Designing a minibinder for a bacterial HARE-type helix-turn-helix domain

The binder covers a helix of this HTH HARE-type domain-containing protein and the loop leading into it, a surface of small side chains flanked by basic residues and tryptophans. Every structure and outcome here is computed, and nothing comes from a binding experiment.

The target: MTWRKAIDKVLGSSPTPLHYNEITQRIIEEGLRQKLGATPAATVNAQIAVSIKREGAKSPYIRVSNETSWGRVALRTTTLYLSDAPAQRAEIP

The starting binder: SREIRRGDRIIMRLSEQLVAANEQDDRNAPGEPASPVVIRLDRQLARELKRHEGLVARARAAEAARRNQ

Predicted structure:
Amino acid sequence: MTWRKAIDKVLGSSPTPLHYNEITQRIIEEGLRQKLGATPAATVNAQIAVSIKREGAKSPYIRVSNETSWGRVALRTTTLYLSDAPAQRAEIP
Amino acid sequence: SREIRRGDRIIMRLSEQLVAANEQDDRNAPGEPASPVVIRLDRQLARELKRHEGLVARARAAEAARRNQ
Repeated sequence: MTWRKAIDKVLGSSPTPLHYNEITQRIIEEGLRQKLGATPAATVNAQIAVSIKREGAKSPYIRVSNETSWGRVALRTTTLYLSDAPAQRAEIP
Repeated sequence: SREIRRGDRIIMRLSEQLVAANEQDDRNAPGEPASPVVIRLDRQLARELKRHEGLVARARAAEAARRNQ
């Protein structure tokens, strides 16, 4: 599968934000890509960073870190859990 | 701060190049090892990420030292 699909799979199955190194380790462990290159963590970081720059609000990725601009990343749907979402809109139908 | 912003620009440029190179590899040589271009960009980007991380860590340490006075 593509790098993008591998990243999305790992983040989609994680209830918490992940650092690029953690995403990369999960991709390797699950055998999601055969072609990894020399430093696959740098490639994972590049895929996410370029998606955020080019897609803006349409990107599925959100940076969730107080450390660097390449800290922890989550899918937008996962971010709702991180914000203690039950009171987020103050509405439960 | 100028050095961090410069690092951000370099990293984004390398990131764009690396994404494009990977897409070309996956399209043109799906069953082959990563091309020399991908390997070179991958290594360059890894070095720039490490350098940038060091710059940010130094800036945070300086901020922390100032607060502890």

The binder has two helices joined by a loop. Each mutant is built on, and compared with, the working design, meaning the best so far.

What does D42T do in the binder's second helix? Computed binding goes down. Asp42 hydrogen-bonds to the target's Ala38 backbone and to Thr39 and Thr43, whereas threonine keeps only a backbone bond and packing with Thr39. Its branched side chain probably cannot reach the other partners.

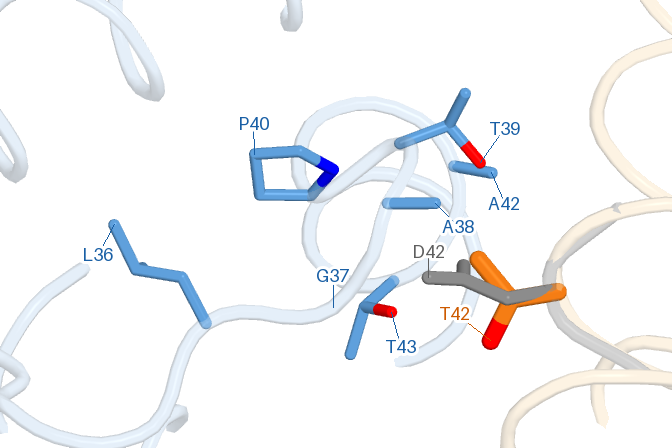
D42T by the target's Ala38, Thr39 and Thr43, with the old side chain gray, the new one orange and target residues blue. These views use one predicted model apiece and draw its polar contacts as dashes; the description keeps to bonds found in a majority of the models.

What follows from R60A, farther along that helix? Predicted affinity holds steady. Arg60 only grazes the target's Glu67 and Thr68, so little seems lost when alanine makes no lasting contact.

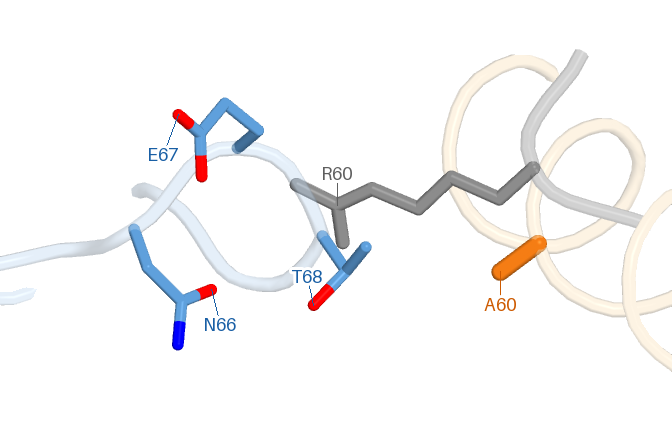
R60A beside the target's Asn66, Glu67 and Thr68.

How does L18V fare in the first helix? Computed binding is about the same. Leucine rests on the target's Thr43, and valine on both Thr43 and Ala46, so either greasy side chain appears adequate.

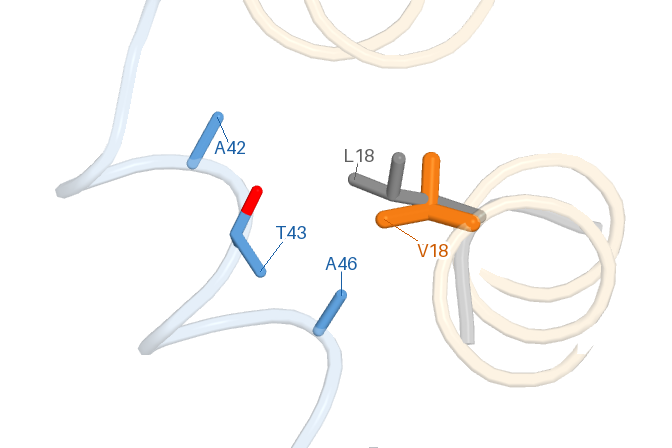
L18V with the target's Ala42, Thr43 and Ala46.

What about S15T, one turn earlier? The result is a large predicted loss. Ser15 lies against the target's Ala46, and with threonine the complex cannot be modelled reliably. There may be no room for the extra methyl group, though no contacts are available to confirm it.

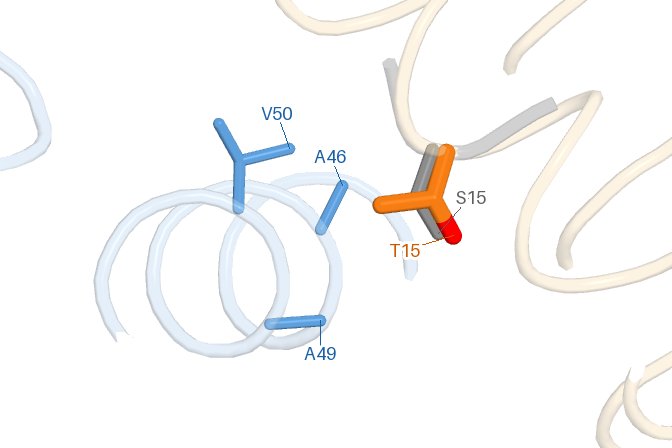
S15T near the target's Ala46, Ala49 and Val50.

What happens with A29Y and P33E in the loop, plus R43F in the second helix? Predicted binding hardly moves. Position 29 keeps its backbone hydrogen bond to the target's Lys35, which position 33 still only brushes. Phe43 extends arginine's packing from the target's Ala38 to Thr39, perhaps offsetting hydrogen bonds lost by the binder's Glu32 and Asp42.

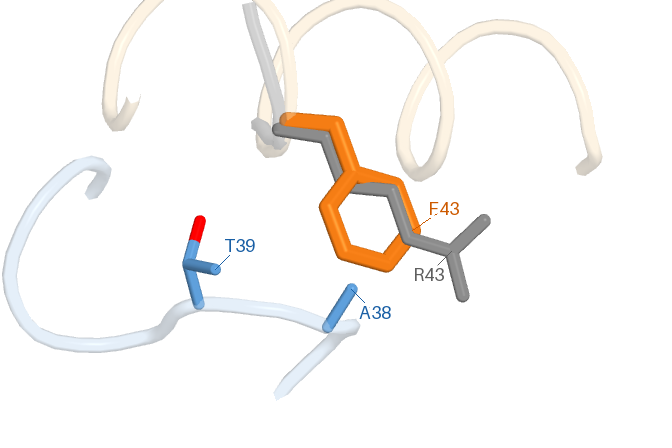
R43F with the target's Ala38 and Thr39.

What does D42Q do in the second helix? It is expected to enhance affinity, and it enters the working design. Glutamine keeps most of aspartate's bonds, adds one to the backbone of the target's Leu36 and packs against Gly37. Its longer reach probably helps, as does an amide that can donate a hydrogen bond to a backbone carbonyl, which a carboxylate cannot.

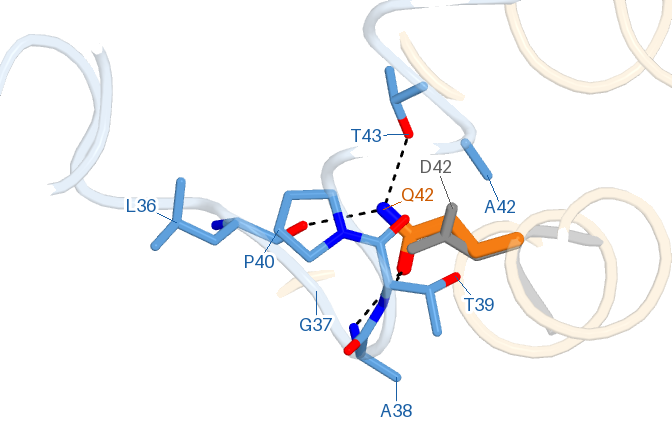
D42Q along the target's Leu36 to Thr43.

How do V19L and N22D in the first helix combine with E32G in the loop? Computed binding stays level. Leu19 covers the target's Ala46, Gln47 and Val50 as valine does, and Asp22 preserves asparagine's hydrogen bond to the target's Trp3. Gly32 gives up a backbone bond to the target's Lys35 at no evident net cost.

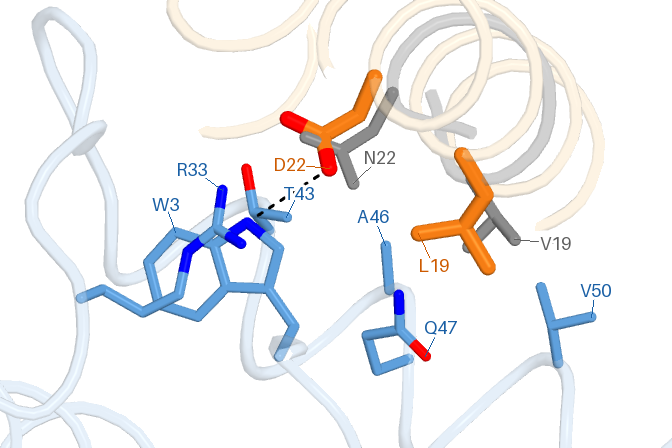
V19L and N22D with the target's Trp3, Ala46, Gln47 and Val50.

What comes of A34R in the loop? A predicted loss follows. Alanine skims the target's Lys35 and Gly37, while arginine packs on both and bonds to the Lys35 backbone. However, it brings positive charge close to the target's Arg33 and Lys35, and the binder's Asp26 loses its salt bridge to Lys35. Repulsion likely outweighs the added contact.

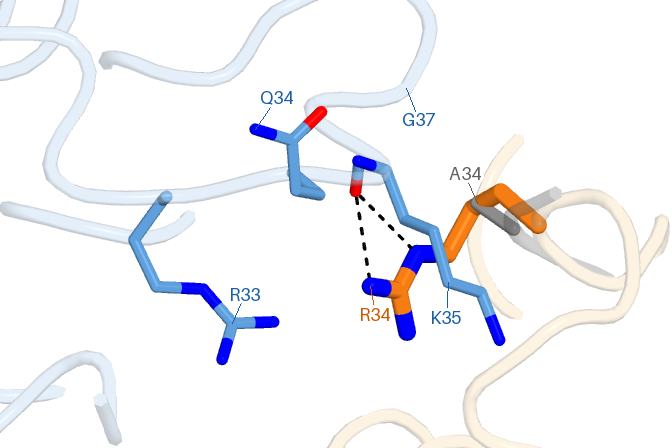
A34R beside the target's Arg33, Lys35 and Gly37.

What is the effect of D26M at the end of the first helix? Predicted affinity is essentially unchanged. Asp26's salt bridges to the target's Arg33 and Lys35 give way to a faint touch on Thr2, and the binder's Asn22 and Asp25 lose their links to the target's Trp3 and Lys35. The contacts do not explain this tolerance, although exposed charge pairs often contribute little.

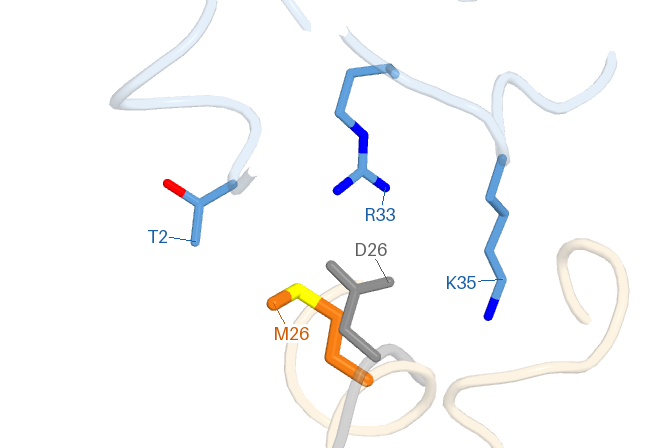
D26M with the target's Thr2, Arg33 and Lys35.

And E16M, in the middle of that helix? Computed binding is much the same. A salt bridge to the target's Lys53 becomes packing against it, and contact with lysine's hydrocarbon stem may be a fair exchange.

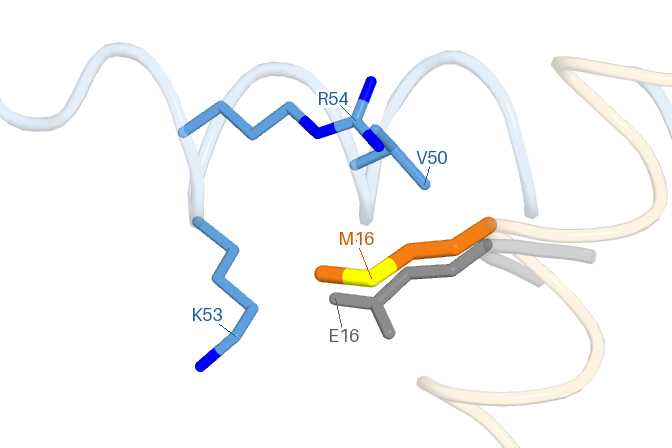
E16M near the target's Val50, Lys53 and Arg54.

How does R60Q fare in the second helix? There is no clear predicted change. In the current working design, Arg60 forms a salt bridge with the target's Glu67 and bonds to the Asn66 and Glu67 backbone. Glutamine keeps only the Glu67 backbone bond, suggesting that the charge is dispensable.

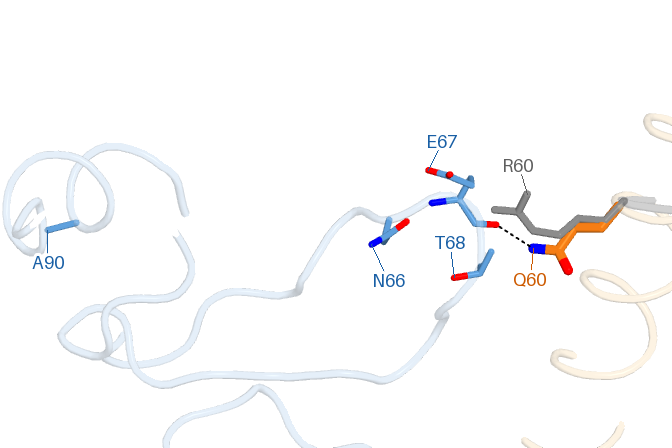
R60Q by the target's Asn66, Glu67 and Thr68.

What does V19I do in the first helix? It leaves computed binding about where it is. Isoleucine meets the same target residues, Ala46, Gln47 and Val50, so this patch seems to accept slightly different aliphatic shapes.

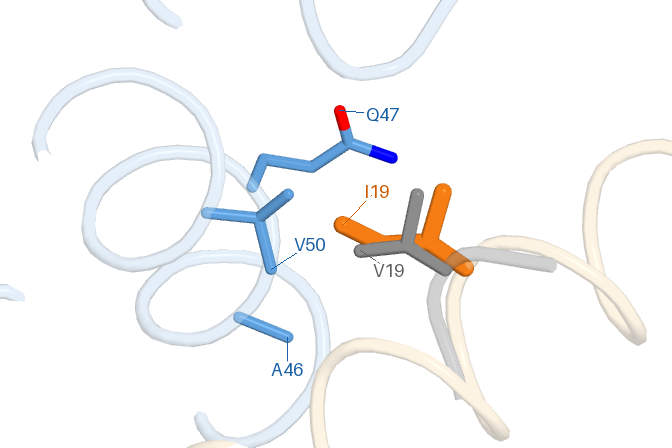
V19I against the target's Ala46, Gln47 and Val50.

What of E32M in the loop with Q42E and R60K in the second helix? Together they are expected to reduce affinity. Met32 retains the backbone bond to the target's Lys35, but Lys60 has none of arginine's steady contacts, and Glu42 loses the bond to the target's Leu36 backbone. The missing amide donor is a plausible cause, though it is not tested alone.

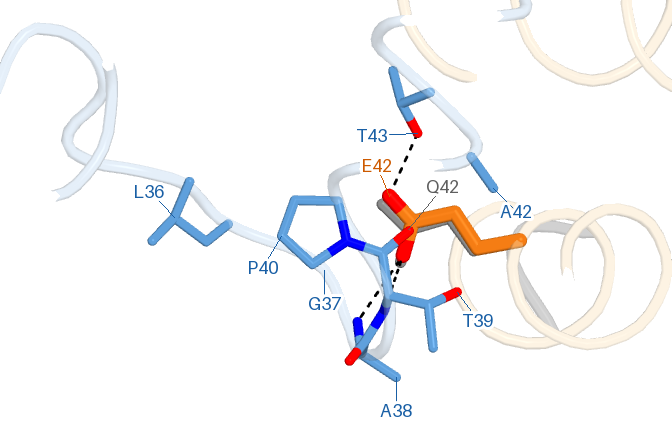
Q42E with the target's Leu36, Ala38, Thr39 and Thr43.

What follows when A34M in the loop joins Q42H and R60H in the second helix? Computed binding goes down sharply. Met34 packs more fully on the target's Lys35 and Gly37, and His60 shifts from the target's Glu67 to Thr68. His42 loses glutamine's bonds to the target's Leu36, Ala38 and Thr43, and the binder's Asn22, Asp25 and Asp26 also lose polar contacts. A rigid ring may fit poorly at 42, but the blame cannot be apportioned.

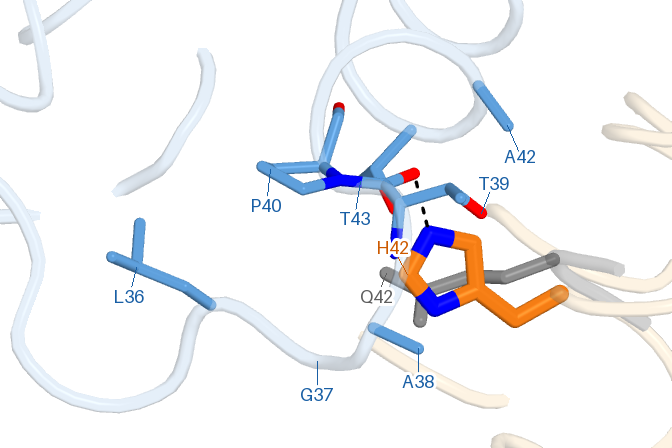
Q42H along the target's Leu36 to Thr43.

How do E16P and N22I in the first helix fare with L49I in the second? They bring a large predicted loss. The original residues engage the target's Lys53, Trp3, and Tyr20, Asn45 and Trp70, respectively, but the mutant has no trustworthy bound structure. Helix disruption by proline is one possible, unconfirmed cause.

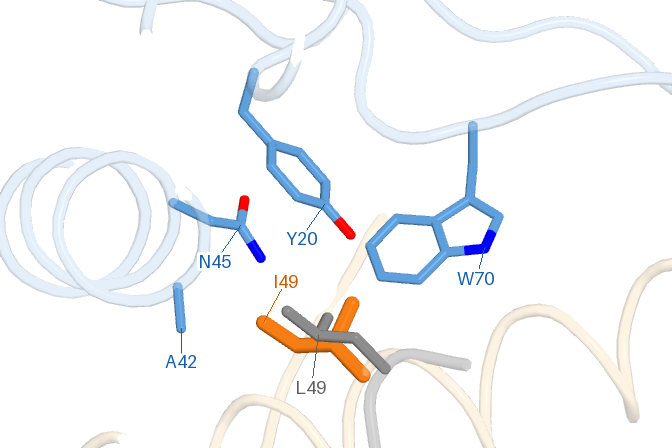
L49I with the target's Tyr20, Asn45 and Trp70.

What about D26N, A34R and R43H, spread over both helices and the loop? Computed binding goes down. Asn26 lacks aspartate's salt bridges, His43 packs on the target's Ala38 as arginine does, and the binder's Asn22 loses its bond to the target's Trp3. Arg34 again sits near the target's Arg33 and Lys35, and its earlier solo result makes it the likeliest cause.

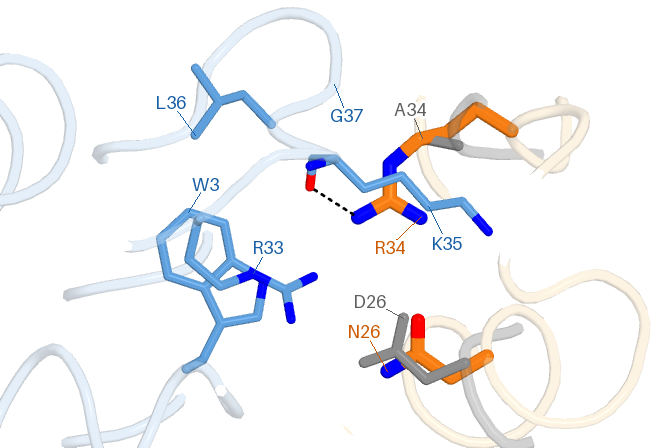
A34R and D26N near the target's Arg33 and Lys35.

What does L49V do in the second helix? Predicted affinity is little changed. Valine lets go of the target's Tyr20 and Asn45 but stays on Trp70, which may be the contact that matters here.

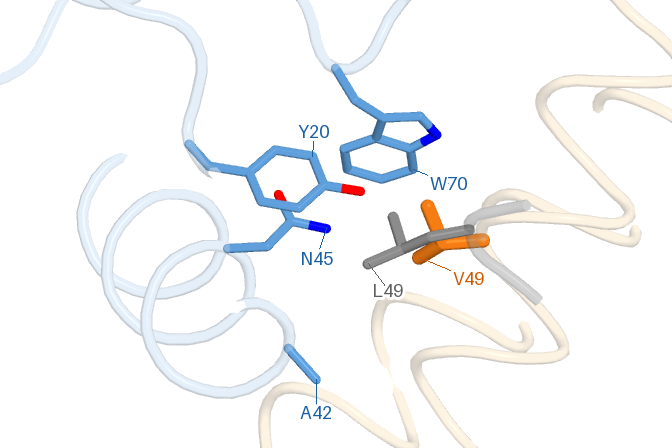
L49V by the target's Tyr20, Asn45 and Trp70.

What comes of H52Y, E53A and R60W, all in the second helix? The set gives a predicted gain and joins Gln42 in the working design. Tyr52 and Ala53 both pack on the target's Trp70, which histidine only grazes and glutamate does not steadily touch. Trp60 trades arginine's polar bonds for packing on the target's Glu67. Better burial of Trp70 may explain the gain, but no single mutation can be credited.

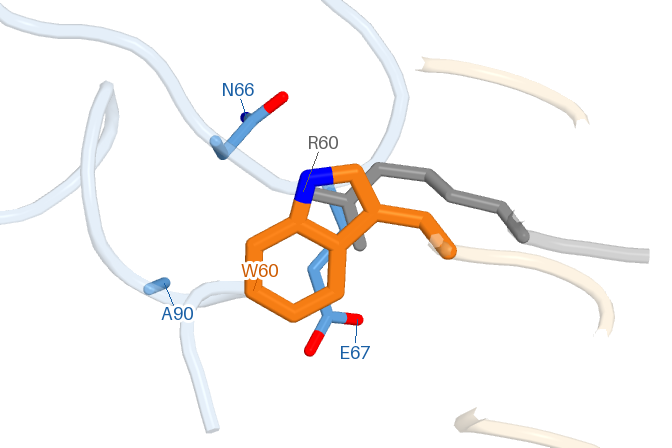
R60W with the target's Asn66 and Glu67.

How do E16Y and V19L in the first helix go with L49Y in the second? They are expected to reduce affinity. Tyr16 swaps the salt bridge to the target's Lys53 for packing on Val50 and Arg54, while Leu19 keeps valine's contacts. Tyr49 holds the target's Asn45 and Trp70 but loses Tyr20 and Ala42. Since Leu19 is tolerated in an earlier mutant, suspicion falls on one or both bulky tyrosines.

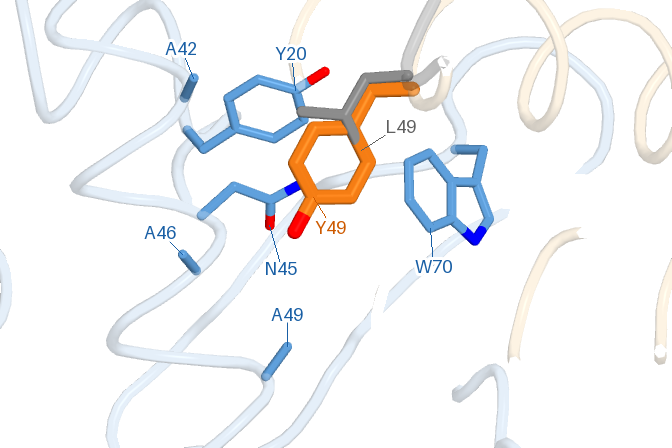
L49Y among the target's Tyr20, Ala42, Asn45 and Trp70.

The best design overall carries D42Q, H52Y, E53A and R60W. Its interface is confidently modelled, and its predicted binding is far better than at the start.

The final binder: SREIRRGDRIIMRLSEQLVAANEQDDRNAPGEPASPVVIRLQRQLARELKRYAGLVARAWAAEAARRNQ

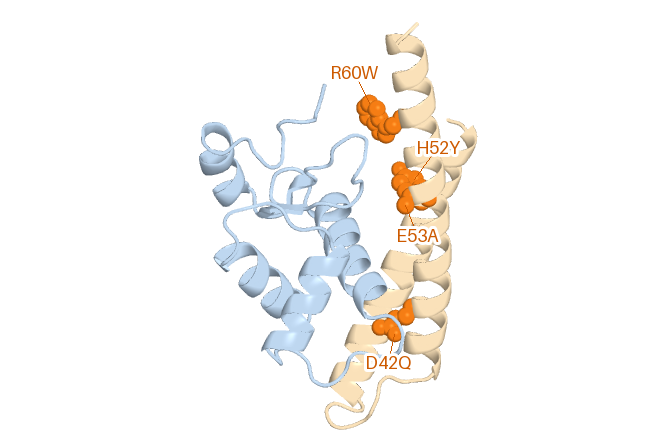
The final complex, with the target pale blue, the binder pale orange and the mutated side chains as orange spheres.

The predictions favor glutamine at binder position 42, where a long, flexible amide reaches the target's Leu36 to Thr39 backbone and Thr43. They also favor covering the target's Trp70 with an aliphatic residue at 49 and with Tyr52 and Ala53, a pair tested only alongside Trp60. Against the target's helix, position 15 is best left as serine, while 18 and 19 accept modest aliphatic changes. The salt bridges from binder positions 16, 26 and 60 each appear replaceable. The predictions argue against threonine at 15 or 42 and against positive charge at 34, beside the target's Arg33 and Lys35. With less certainty, since they appear only in combinations, they also discourage glutamate or histidine at 42, proline at 16, and tyrosine at 16 or 49.